# Swapping residues in an antibody against an MgtE domain protein

The target is the magnesium transporter MgtE intracellular domain-containing protein from an Oscillospiraceae bacterium.

Target sequence: MDTKFSPEQVKQVLGTPEGKKLIAMLSQNGGLQAAAAAFKKGDMSAVEEALKPTLQTQEADALLKKINGK

Starting antibody Fv, numbered sequentially along each chain: VH: QVQLQESGPGLVKPSETLSLTCTVSGGTIRFFLWSWIRQPPGKGLEWIGYIYLGKIPSYNPSLKSRVTISVDTAKNQFSLNLNSVTAADTAVYYCARGLNYEGLIGSDGVSMYVWGQGTPVTVSS VL: DIVMTQSPLSLPVTPGEPASMSCRSSQSLLYGKDVNILDWYLQKPGQSPQLLIYLASIRLSGVSDRFSGSGSGTNFTLKISRVEAEDVGVYYCMQSYQLPLTFGPGTKVDIK

Modelled complex:
Amino acid sequence: MDTKFSPEQVKQVLGTPEGKKLIAMLSQNGGLQAAAAAFKKGDMSAVEEALKPTLQTQEADALLKKINGK
Amino acid sequence: QVQLQESGPGLVKPSETLSLTCTVSGGTIRFFLWSWIRQPPGKGLEWIGYIYLGKIPSYNPSLKSRVTISVDTAKNQFSLNLNSVTAADTAVYYCARGLNYEGLIGSDGVSMYVWGQGTPVTVSS
Amino acid sequence: DIVMTQSPLSLPVTPGEPASMSCRSSQSLLYGKDVNILDWYLQKPGQSPQLLIYLASIRLSGVSDRFSGSGSGTNFTLKISRVEAEDVGVYYCMQSYQLPLTFGPGTKVDIK
């Protein structure tokens, strides 16, 4: 198993301030709730559309870079 | 609608490196999960690895010493390099787009919901 | 690694009749209280695999309601209520509960 991508390491990354900020951004716009509802209905296009406005921001990109340690 | 297309040489000599590229159209490669899967002739499917959020690779331990998956965001492509190939690496190679569940339902599972057409690769002298 | 097995490996069918196939995992795929991390894929002859069902029972949008998935833990079932000619192919289950991702050996559905 590659230790960079173990379940324990994924949980640790999402627990970081940067990971928590990213989740908060997704939740604050209602996108995460809409995506979760679409996911439970099998509608992957709707999942993508619900997440896209947040994930396309420069702020989300910066958070991902910090999470990856770069 | 997102489409994936594999490209690369169909014939590779033993001990050389197999290099494949998946071109993504109709969507950005910066998000979601991007996977390589292979299928030897007449056999089932074997997961090779994926790269998450454009930067976090994970590999099948059976291959990880020989495999690299990388992303070229400028070309909207991700690639597979498999070093030191043998006849056992002969297969149809598929690229696929996946969705990781972590932020949606609280689990870390993944589903591959868009697949390329597959590209056959033969490893032979 | 989680070993996935499927039965039967070959399933001859007559159009219009129901079909049923099983998938078993060497470890539980149950995450939390009620989420089973199991996919079903169909590979039609000459085509790439396509996702049919995820989380054991959720049909991907656009997949016929003739397909239904059920099961929990280590034992899962895919049913086709009325087989059509377009359903011919190999059905694979896959787990993503833990790495590495592993597929079952497939159930080949063919017309008698």

All structures and changes in binding described here are computed predictions, not measurements.

## Trial 1: heavy L99A/Y101W/D108H

In CDR-H3, heavy Leu99 rests against target Phe39, Met44 and Val47, Tyr101 packs on Phe39, and Asp108 grazes Pro7. With all three swapped, predicted affinity is about the same, so the starting design remains the current lead.

Trp101 keeps the Phe39 contact, while Ala99 only brushes Phe39 and Met44, and His108 grazes target Phe5. Heavy Leu104 and Ile105 leave Phe39, though Ile105 picks up target Leu14. Gains and losses may cancel.

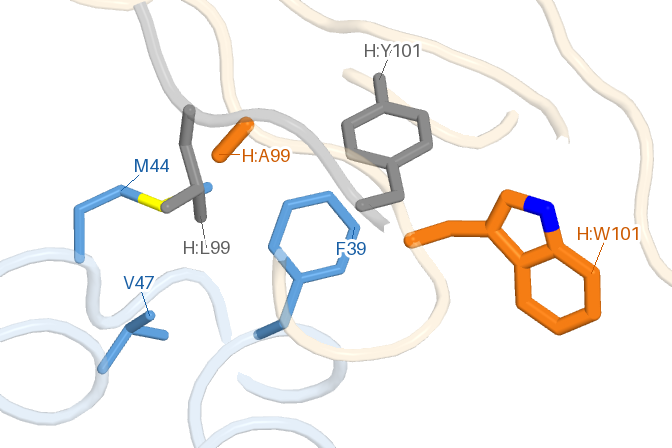
Heavy L99A/Y101W beside target Phe39, Met44 and Val47, with old side chains gray, new ones orange and target residues blue. Dashes in these pictures mark polar contacts in a single prediction; the text goes by what most predictions agree on, which may be fewer bonds.

## Trial 2: light Y54W

Light Tyr54, a framework residue, hydrogen bonds to the backbone of target Phe39 and Gly42 and packs against both, as well as Met44. Tryptophan here ranks far lower and is dropped.

The complex cannot be modelled reliably. The larger ring may not fit so close to the target's backbone.

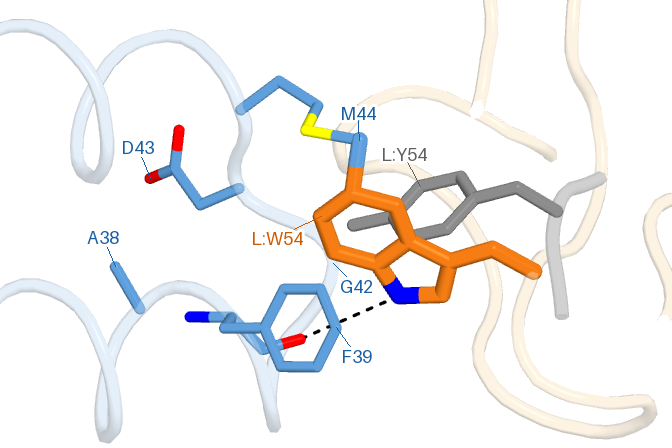
Light Y54W beside target Phe39, Gly42 and Met44.

## Trial 3: light I37L

Light Ile37, in CDR-L1, has no lasting contact with the target. Leucine comes out about level in the prediction and is not kept. It makes no steady contact either, which probably explains why this conservative swap matters so little.

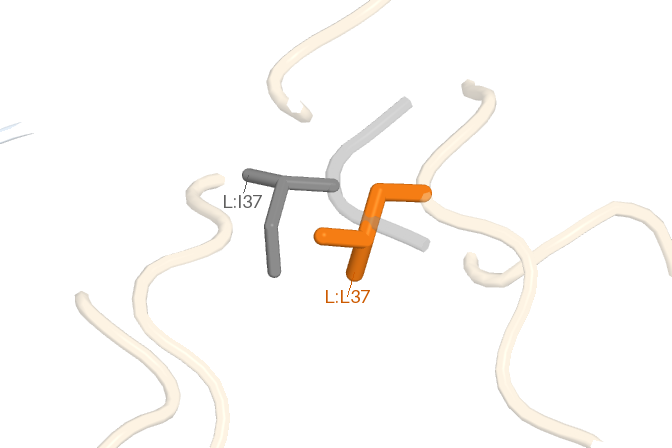
Light I37L, with no target residue near enough to draw.

## Trial 4: heavy L99I and light Y31I/Y54D

Heavy Leu99 and light Tyr54 both lie against target Phe39 and Met44, whereas light Tyr31, in CDR-L1, has no steady partner. Predicted affinity is far lower, and the current lead stands.

No dependable pose emerges. Putting a charged aspartate beside nonpolar side chains and backbone carbonyls is a plausible cause, but the other swaps may contribute.

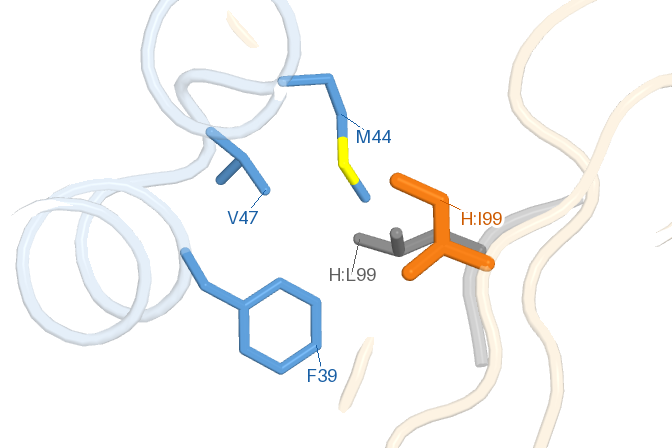
Heavy L99I, laid onto the earlier pose, with target Phe39, Met44 and Val47.

## Trial 5: heavy I56S/Y59N and light L60Y

Heavy Ile56 and Tyr59, in CDR-H2, do not steadily touch the target, while light Leu60, in CDR-L2, leans on target Met44. The variant comes out far behind in the prediction and is discarded.

Its placement is too uncertain to read contacts from. Tyrosine might crowd Met44, or the smaller polar residues might unsettle CDR-H2.

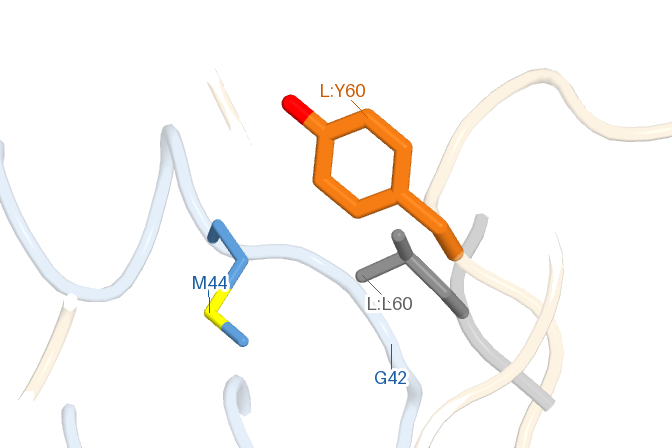
Light L60Y beside target Gly42 and Met44.

## Trial 6: light Y54V

Valine replaces the light-chain tyrosine that engages target Phe39, Gly42 and Met44. The design ranks lower, so the current lead keeps Tyr54.

Val54 only skims Met44, and light Leu99 gains a contact with target Lys4. Valine is short and has no hydroxyl, so lost packing and hydrogen bonding probably explain the drop.

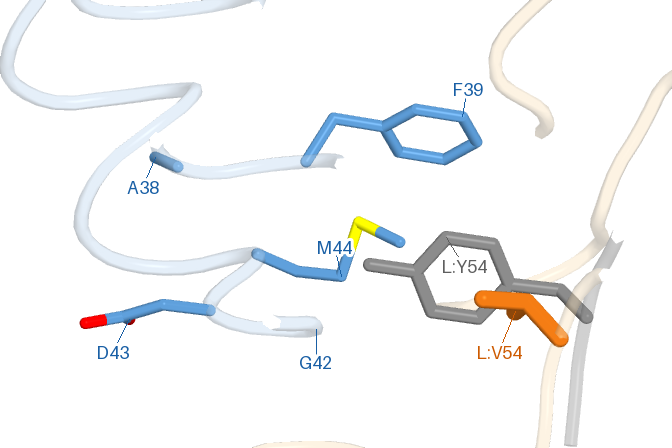
Light Y54V beside target Phe39, Gly42 and Met44.

## Trial 7: heavy I56Y/Y59H

Heavy Ile56 and Tyr59, both without a steady target contact, now become tyrosine and histidine. Predicted affinity is higher, and this variant becomes the current lead.

Tyr56 lies against Gln9 and Val13 on a target helix, and heavy Leu53 gains a backbone hydrogen bond to target Asn68. His59 finds no stable partner. The longer reach of an aromatic side chain at 56 is the likelier explanation, though neither swap is tested alone.

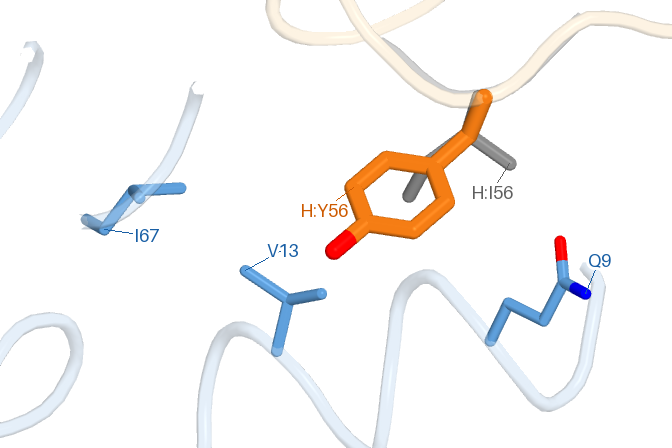
Heavy I56Y with target Gln9, Val13 and Ile67, the old binder laid onto the new pose.

## Trial 8: heavy L104R/G109R

In CDR-H3, heavy Leu104 sits on target Ala35 and Phe39, and Gly109 lightly touches Phe5. With arginine at both positions the design ranks far lower and is set aside.

The prediction settles on no clear arrangement. A charge probably suits the nonpolar Phe39 patch poorly, and replacing glycine may also restrict the loop's shape.

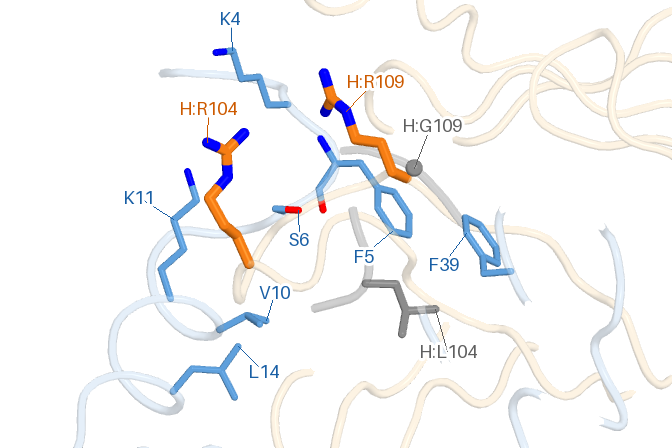
Heavy L104R/G109R, laid onto the earlier pose, with target residues including Phe5, Lys11 and Phe39.

## Trial 9: heavy I105V

Heavy Ile105, in CDR-H3, packs against target Phe39 and Lys40. Valine, one carbon smaller, comes out behind in the prediction, so isoleucine stays.

Val105 touches the same residues, leaving no obvious local explanation. Elsewhere, heavy Asp108 replaces heavy Leu33 against target Phe5, and backbone hydrogen bonds to target Asn68 and Thr3 disappear. The shorter side chain may subtly alter how the antibody sits.

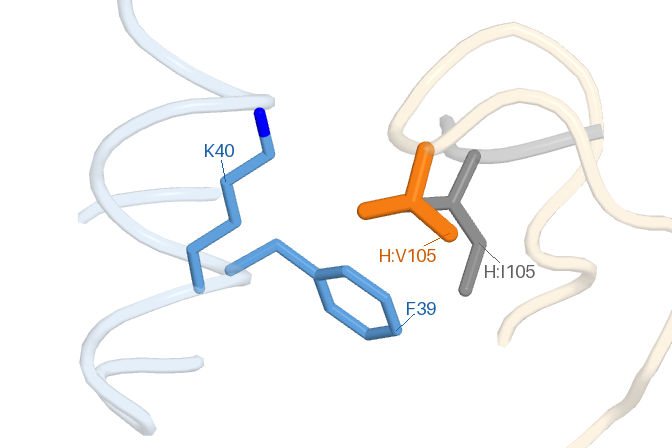
Heavy I105V beside target Phe39 and Lys40.

## Trial 10: heavy Y113V and light Y54F

Heavy Tyr113, in CDR-H3, contacts target Met44 and hydrogen bonds to Glu48, while light Tyr54 bonds to the backbone of Phe39 and Gly42. Predicted affinity is far lower, and neither swap is kept.

There is no trustworthy pose to inspect. Both swaps remove a hydrogen-bonding hydroxyl, and Y113V also removes a ring, so either or both could be responsible.

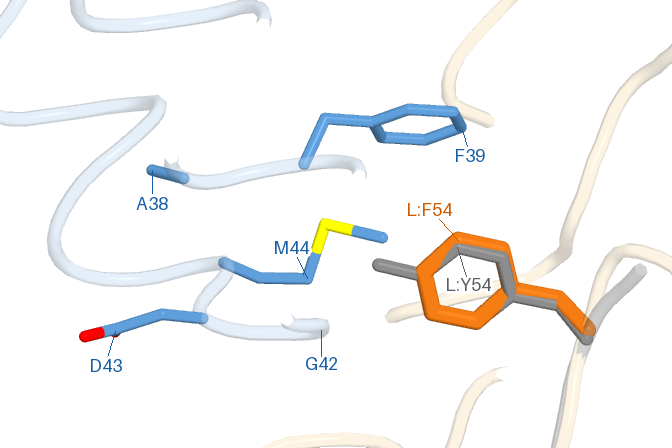
Light Y54F beside target Phe39, Gly42 and Met44.

## Trial 11: heavy G103L

Heavy Gly103, in CDR-H3, just reaches target Leu32. Leucine comes out ahead in the prediction and joins I56Y/Y59H in the current lead.

Leu103 nestles against target Ile23. Heavy Phe32 also gains packing on target Leu55, and heavy Tyr56 hydrogen bonds to the backbone of target Ile67. This swap earns the credit alone, probably because it covers nonpolar surface that glycine leaves open.

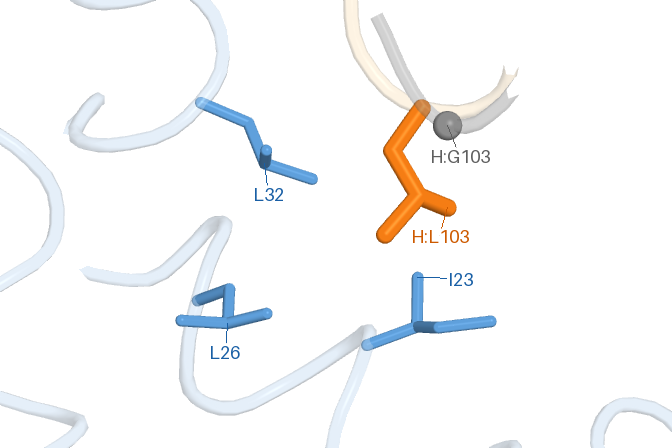
Heavy G103L beside target Ile23, Leu26 and Leu32.

## Trial 12: heavy R30Q/Y50F/L53R

Heavy Arg30, in CDR-H1, forms a salt bridge with target Asp61, hydrogen bonds to Asn68, and lies along Leu64 and the similarly charged Lys65. In CDR-H2, Tyr50 touches target Phe5 and the Leu53 backbone bonds to Asn68. The variant ranks far lower and is dropped.

The pose shifts. Arg53 takes over Asp61 and Leu64, but Gln30 and Phe50 disengage, and packing on target Val10, Val13 and Leu55 is lost. A relocated salt bridge apparently cannot offset the wider disruption.

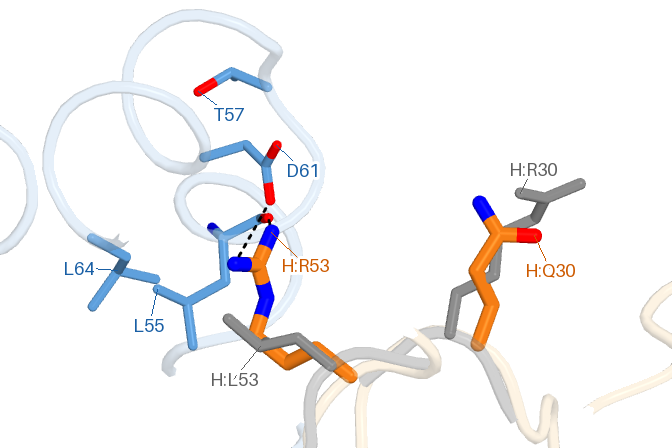
Heavy R30Q/L53R with target Leu55, Asp61 and Leu64, the old binder laid onto the new pose.

## Trial 13: heavy Y52T/K55R/G109D

In CDR-H2, heavy Tyr52 covers target Val10 and Lys55 rests on Asn68, while Gly109 in CDR-H3 grazes Phe5. Predicted affinity is lower, leaving the current lead unchanged.

Arg55 adds a hydrogen bond to the backbone of target Ile67, but heavy Tyr56 loses its own. Thr52 hardly reaches Val10, and Asp109 has no steady partner. Thinner nonpolar packing, also seen at target Phe39 and Leu51, may be the cost.

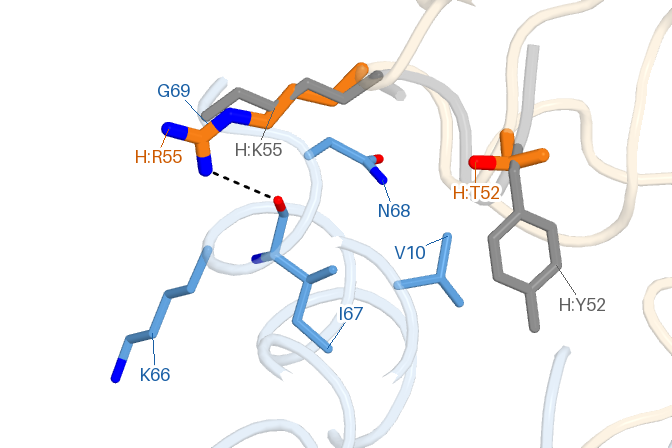
Heavy Y52T/K55R beside target Val10, Ile67, Asn68 and Gly69.

## Trial 14: heavy D108P/S111L and light Y54V

In CDR-H3, heavy Asp108 now has no steady contact and Ser111 only brushes target Met44. Light Tyr54 still engages Phe39, Gly42 and Met44. The combination ranks higher, and all three swaps enter the current lead.

Leu111 packs against Met44, Val54 meets Phe39, and Pro108 grazes target Pro7. Further packing appears on target Val10, Leu32 and Ile67, while contacts with Phe5 and Leu51 go. Since Y54V alone ranks lower in the starting design, its effect may depend on its neighbours. Leu111 may compensate at Met44 and proline may stiffen the loop, but neither effect is isolated.

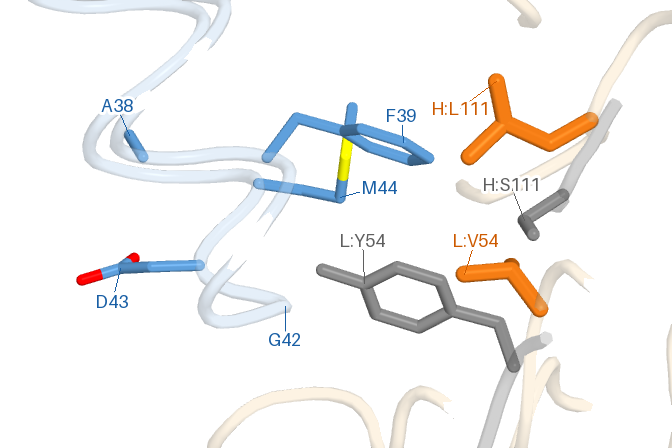
Light Y54V and heavy S111L beside target Phe39, Gly42 and Met44.

## Trial 15: heavy Y52K and light L60S

Heavy Tyr52 sits on target Val10, and light Leu60 now lies against target Gly42. This pair of swaps comes out behind in the prediction and is not kept.

Lys52 still touches Val10 and adds a hydrogen bond to target Gln9. Ser60 scarcely reaches Gly42, and heavy Phe31 loses target Leu26. A new polar bond must compete with water and may not repay the loss of a ring and a leucine.

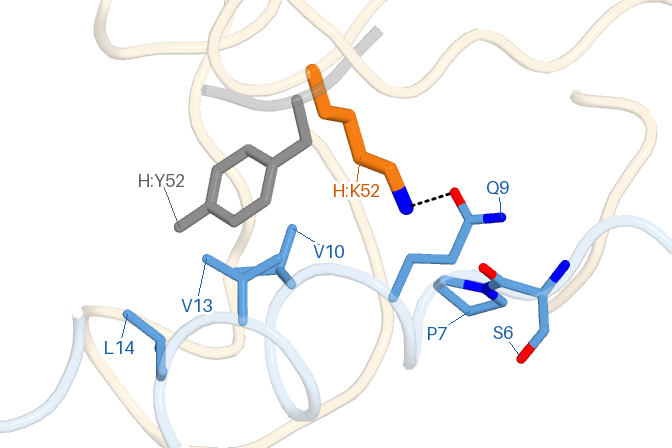
Heavy Y52K beside target Gln9, Val10 and Val13.

## Trial 16: heavy R30H/R97K/P108Y

Heavy Arg30 pairs with target Asp61, Arg97 in CDR-H3 pairs with target Glu48, and Pro108 skims Pro7. Predicted affinity is lower, so the current lead holds.

Lys97 preserves its salt bridge and Tyr108 packs against Pro7. His30, however, trades the Asp61 salt bridge for a hydrogen bond, and backbone bonds to target Asn68 and Lys70 vanish. The shorter, mostly neutral histidine is the main suspect, though it is not tested alone.

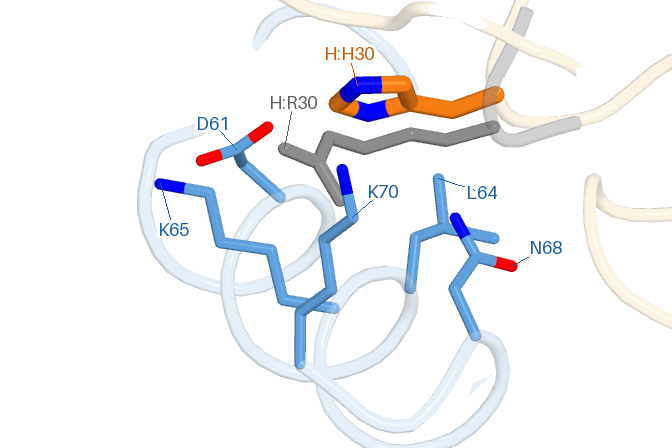
Heavy R30H beside target Asp61, Leu64 and Asn68.

## Trial 17: heavy L99V/E102V

Both CDR-H3 residues touch the target only lightly in the current lead: Leu99 at Met44 and Val47, and Glu102 at Pro7, Val10, Lys11 and Leu14. The variant ranks far lower and is discarded.

Val99 grazes Met44, and Val102 makes no steady contact. Despite some new packing elsewhere, hydrogen bonds to target Asn68 are lost and heavy Leu103 leaves target Leu32. The faint original contacts hardly explain so large a drop. Branched valines may reshape the loop, or attraction between Glu102 and Lys11 may matter.

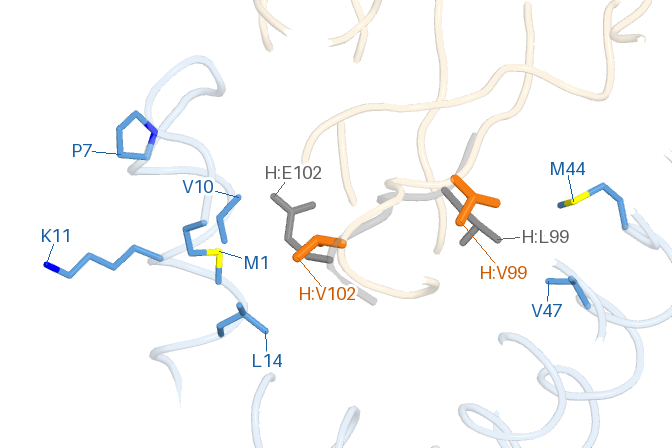
Heavy L99V/E102V with target residues including Lys11, Met44 and Val47.

## The final design

The best design comes from trial 14 and carries heavy I56Y/Y59H/G103L/D108P/S111L and light Y54V. Its predicted affinity is far higher than that of the starting design, and its interface is modelled with confidence.

Final sequence: VH: QVQLQESGPGLVKPSETLSLTCTVSGGTIRFFLWSWIRQPPGKGLEWIGYIYLGKYPSHNPSLKSRVTISVDTAKNQFSLNLNSVTAADTAVYYCARGLNYELLIGSPGVLMYVWGQGTPVTVSS VL: DIVMTQSPLSLPVTPGEPASMSCRSSQSLLYGKDVNILDWYLQKPGQSPQLLIVLASIRLSGVSDRFSGSGSGTNFTLKISRVEAEDVGVYYCMQSYQLPLTFGPGTKVDIK

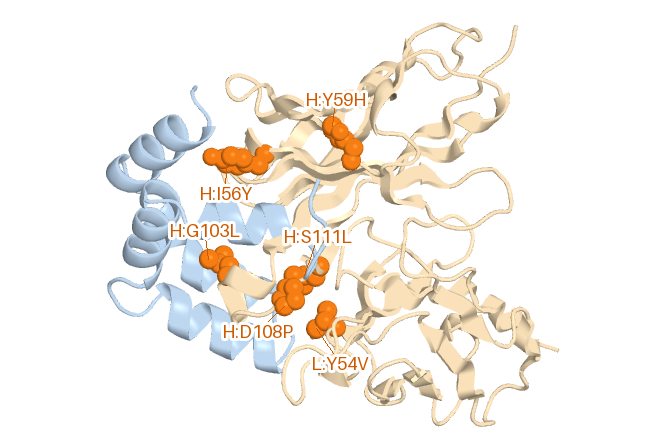
The final complex, with the target pale blue, the binder pale orange and side chains that differ from the start as orange spheres.

## What this target wants from a binder

The predictions favor broad nonpolar coverage of the target's helices. Target Phe39 is central, met by heavy Tyr101, Leu104 and Ile105 and light Val54 and Leu55, while heavy Leu111 and Tyr113 cover Met44. Single swaps support leucine over glycine at heavy 103 and isoleucine over valine at heavy 105. The higher-ranking designs also place aromatic rings at heavy 52 and 56, against target Val10 and Val13, and keep heavy Phe31 and Phe32 against target Leu55.

Around this packing, the favored designs retain polar anchors: heavy Arg30 at target Asp61, a positive residue at heavy 97 and the Tyr113 hydroxyl at target Glu48, and backbone bonds from heavy Leu53 to target Asn68 and from light Ser61 to target Gly42. At light 54, tyrosine outranks tryptophan and valine in single swaps, and valine advances only alongside heavy D108P/S111L.

The predictions argue against adding charge beside Phe39, enlarging light 54, replacing heavy Arg30 or Tyr52 or light Leu60, and assuming that lightly touching CDR-H3 residues are free to change. Most of these cautions come from combined swaps, so they are less certain for any one position.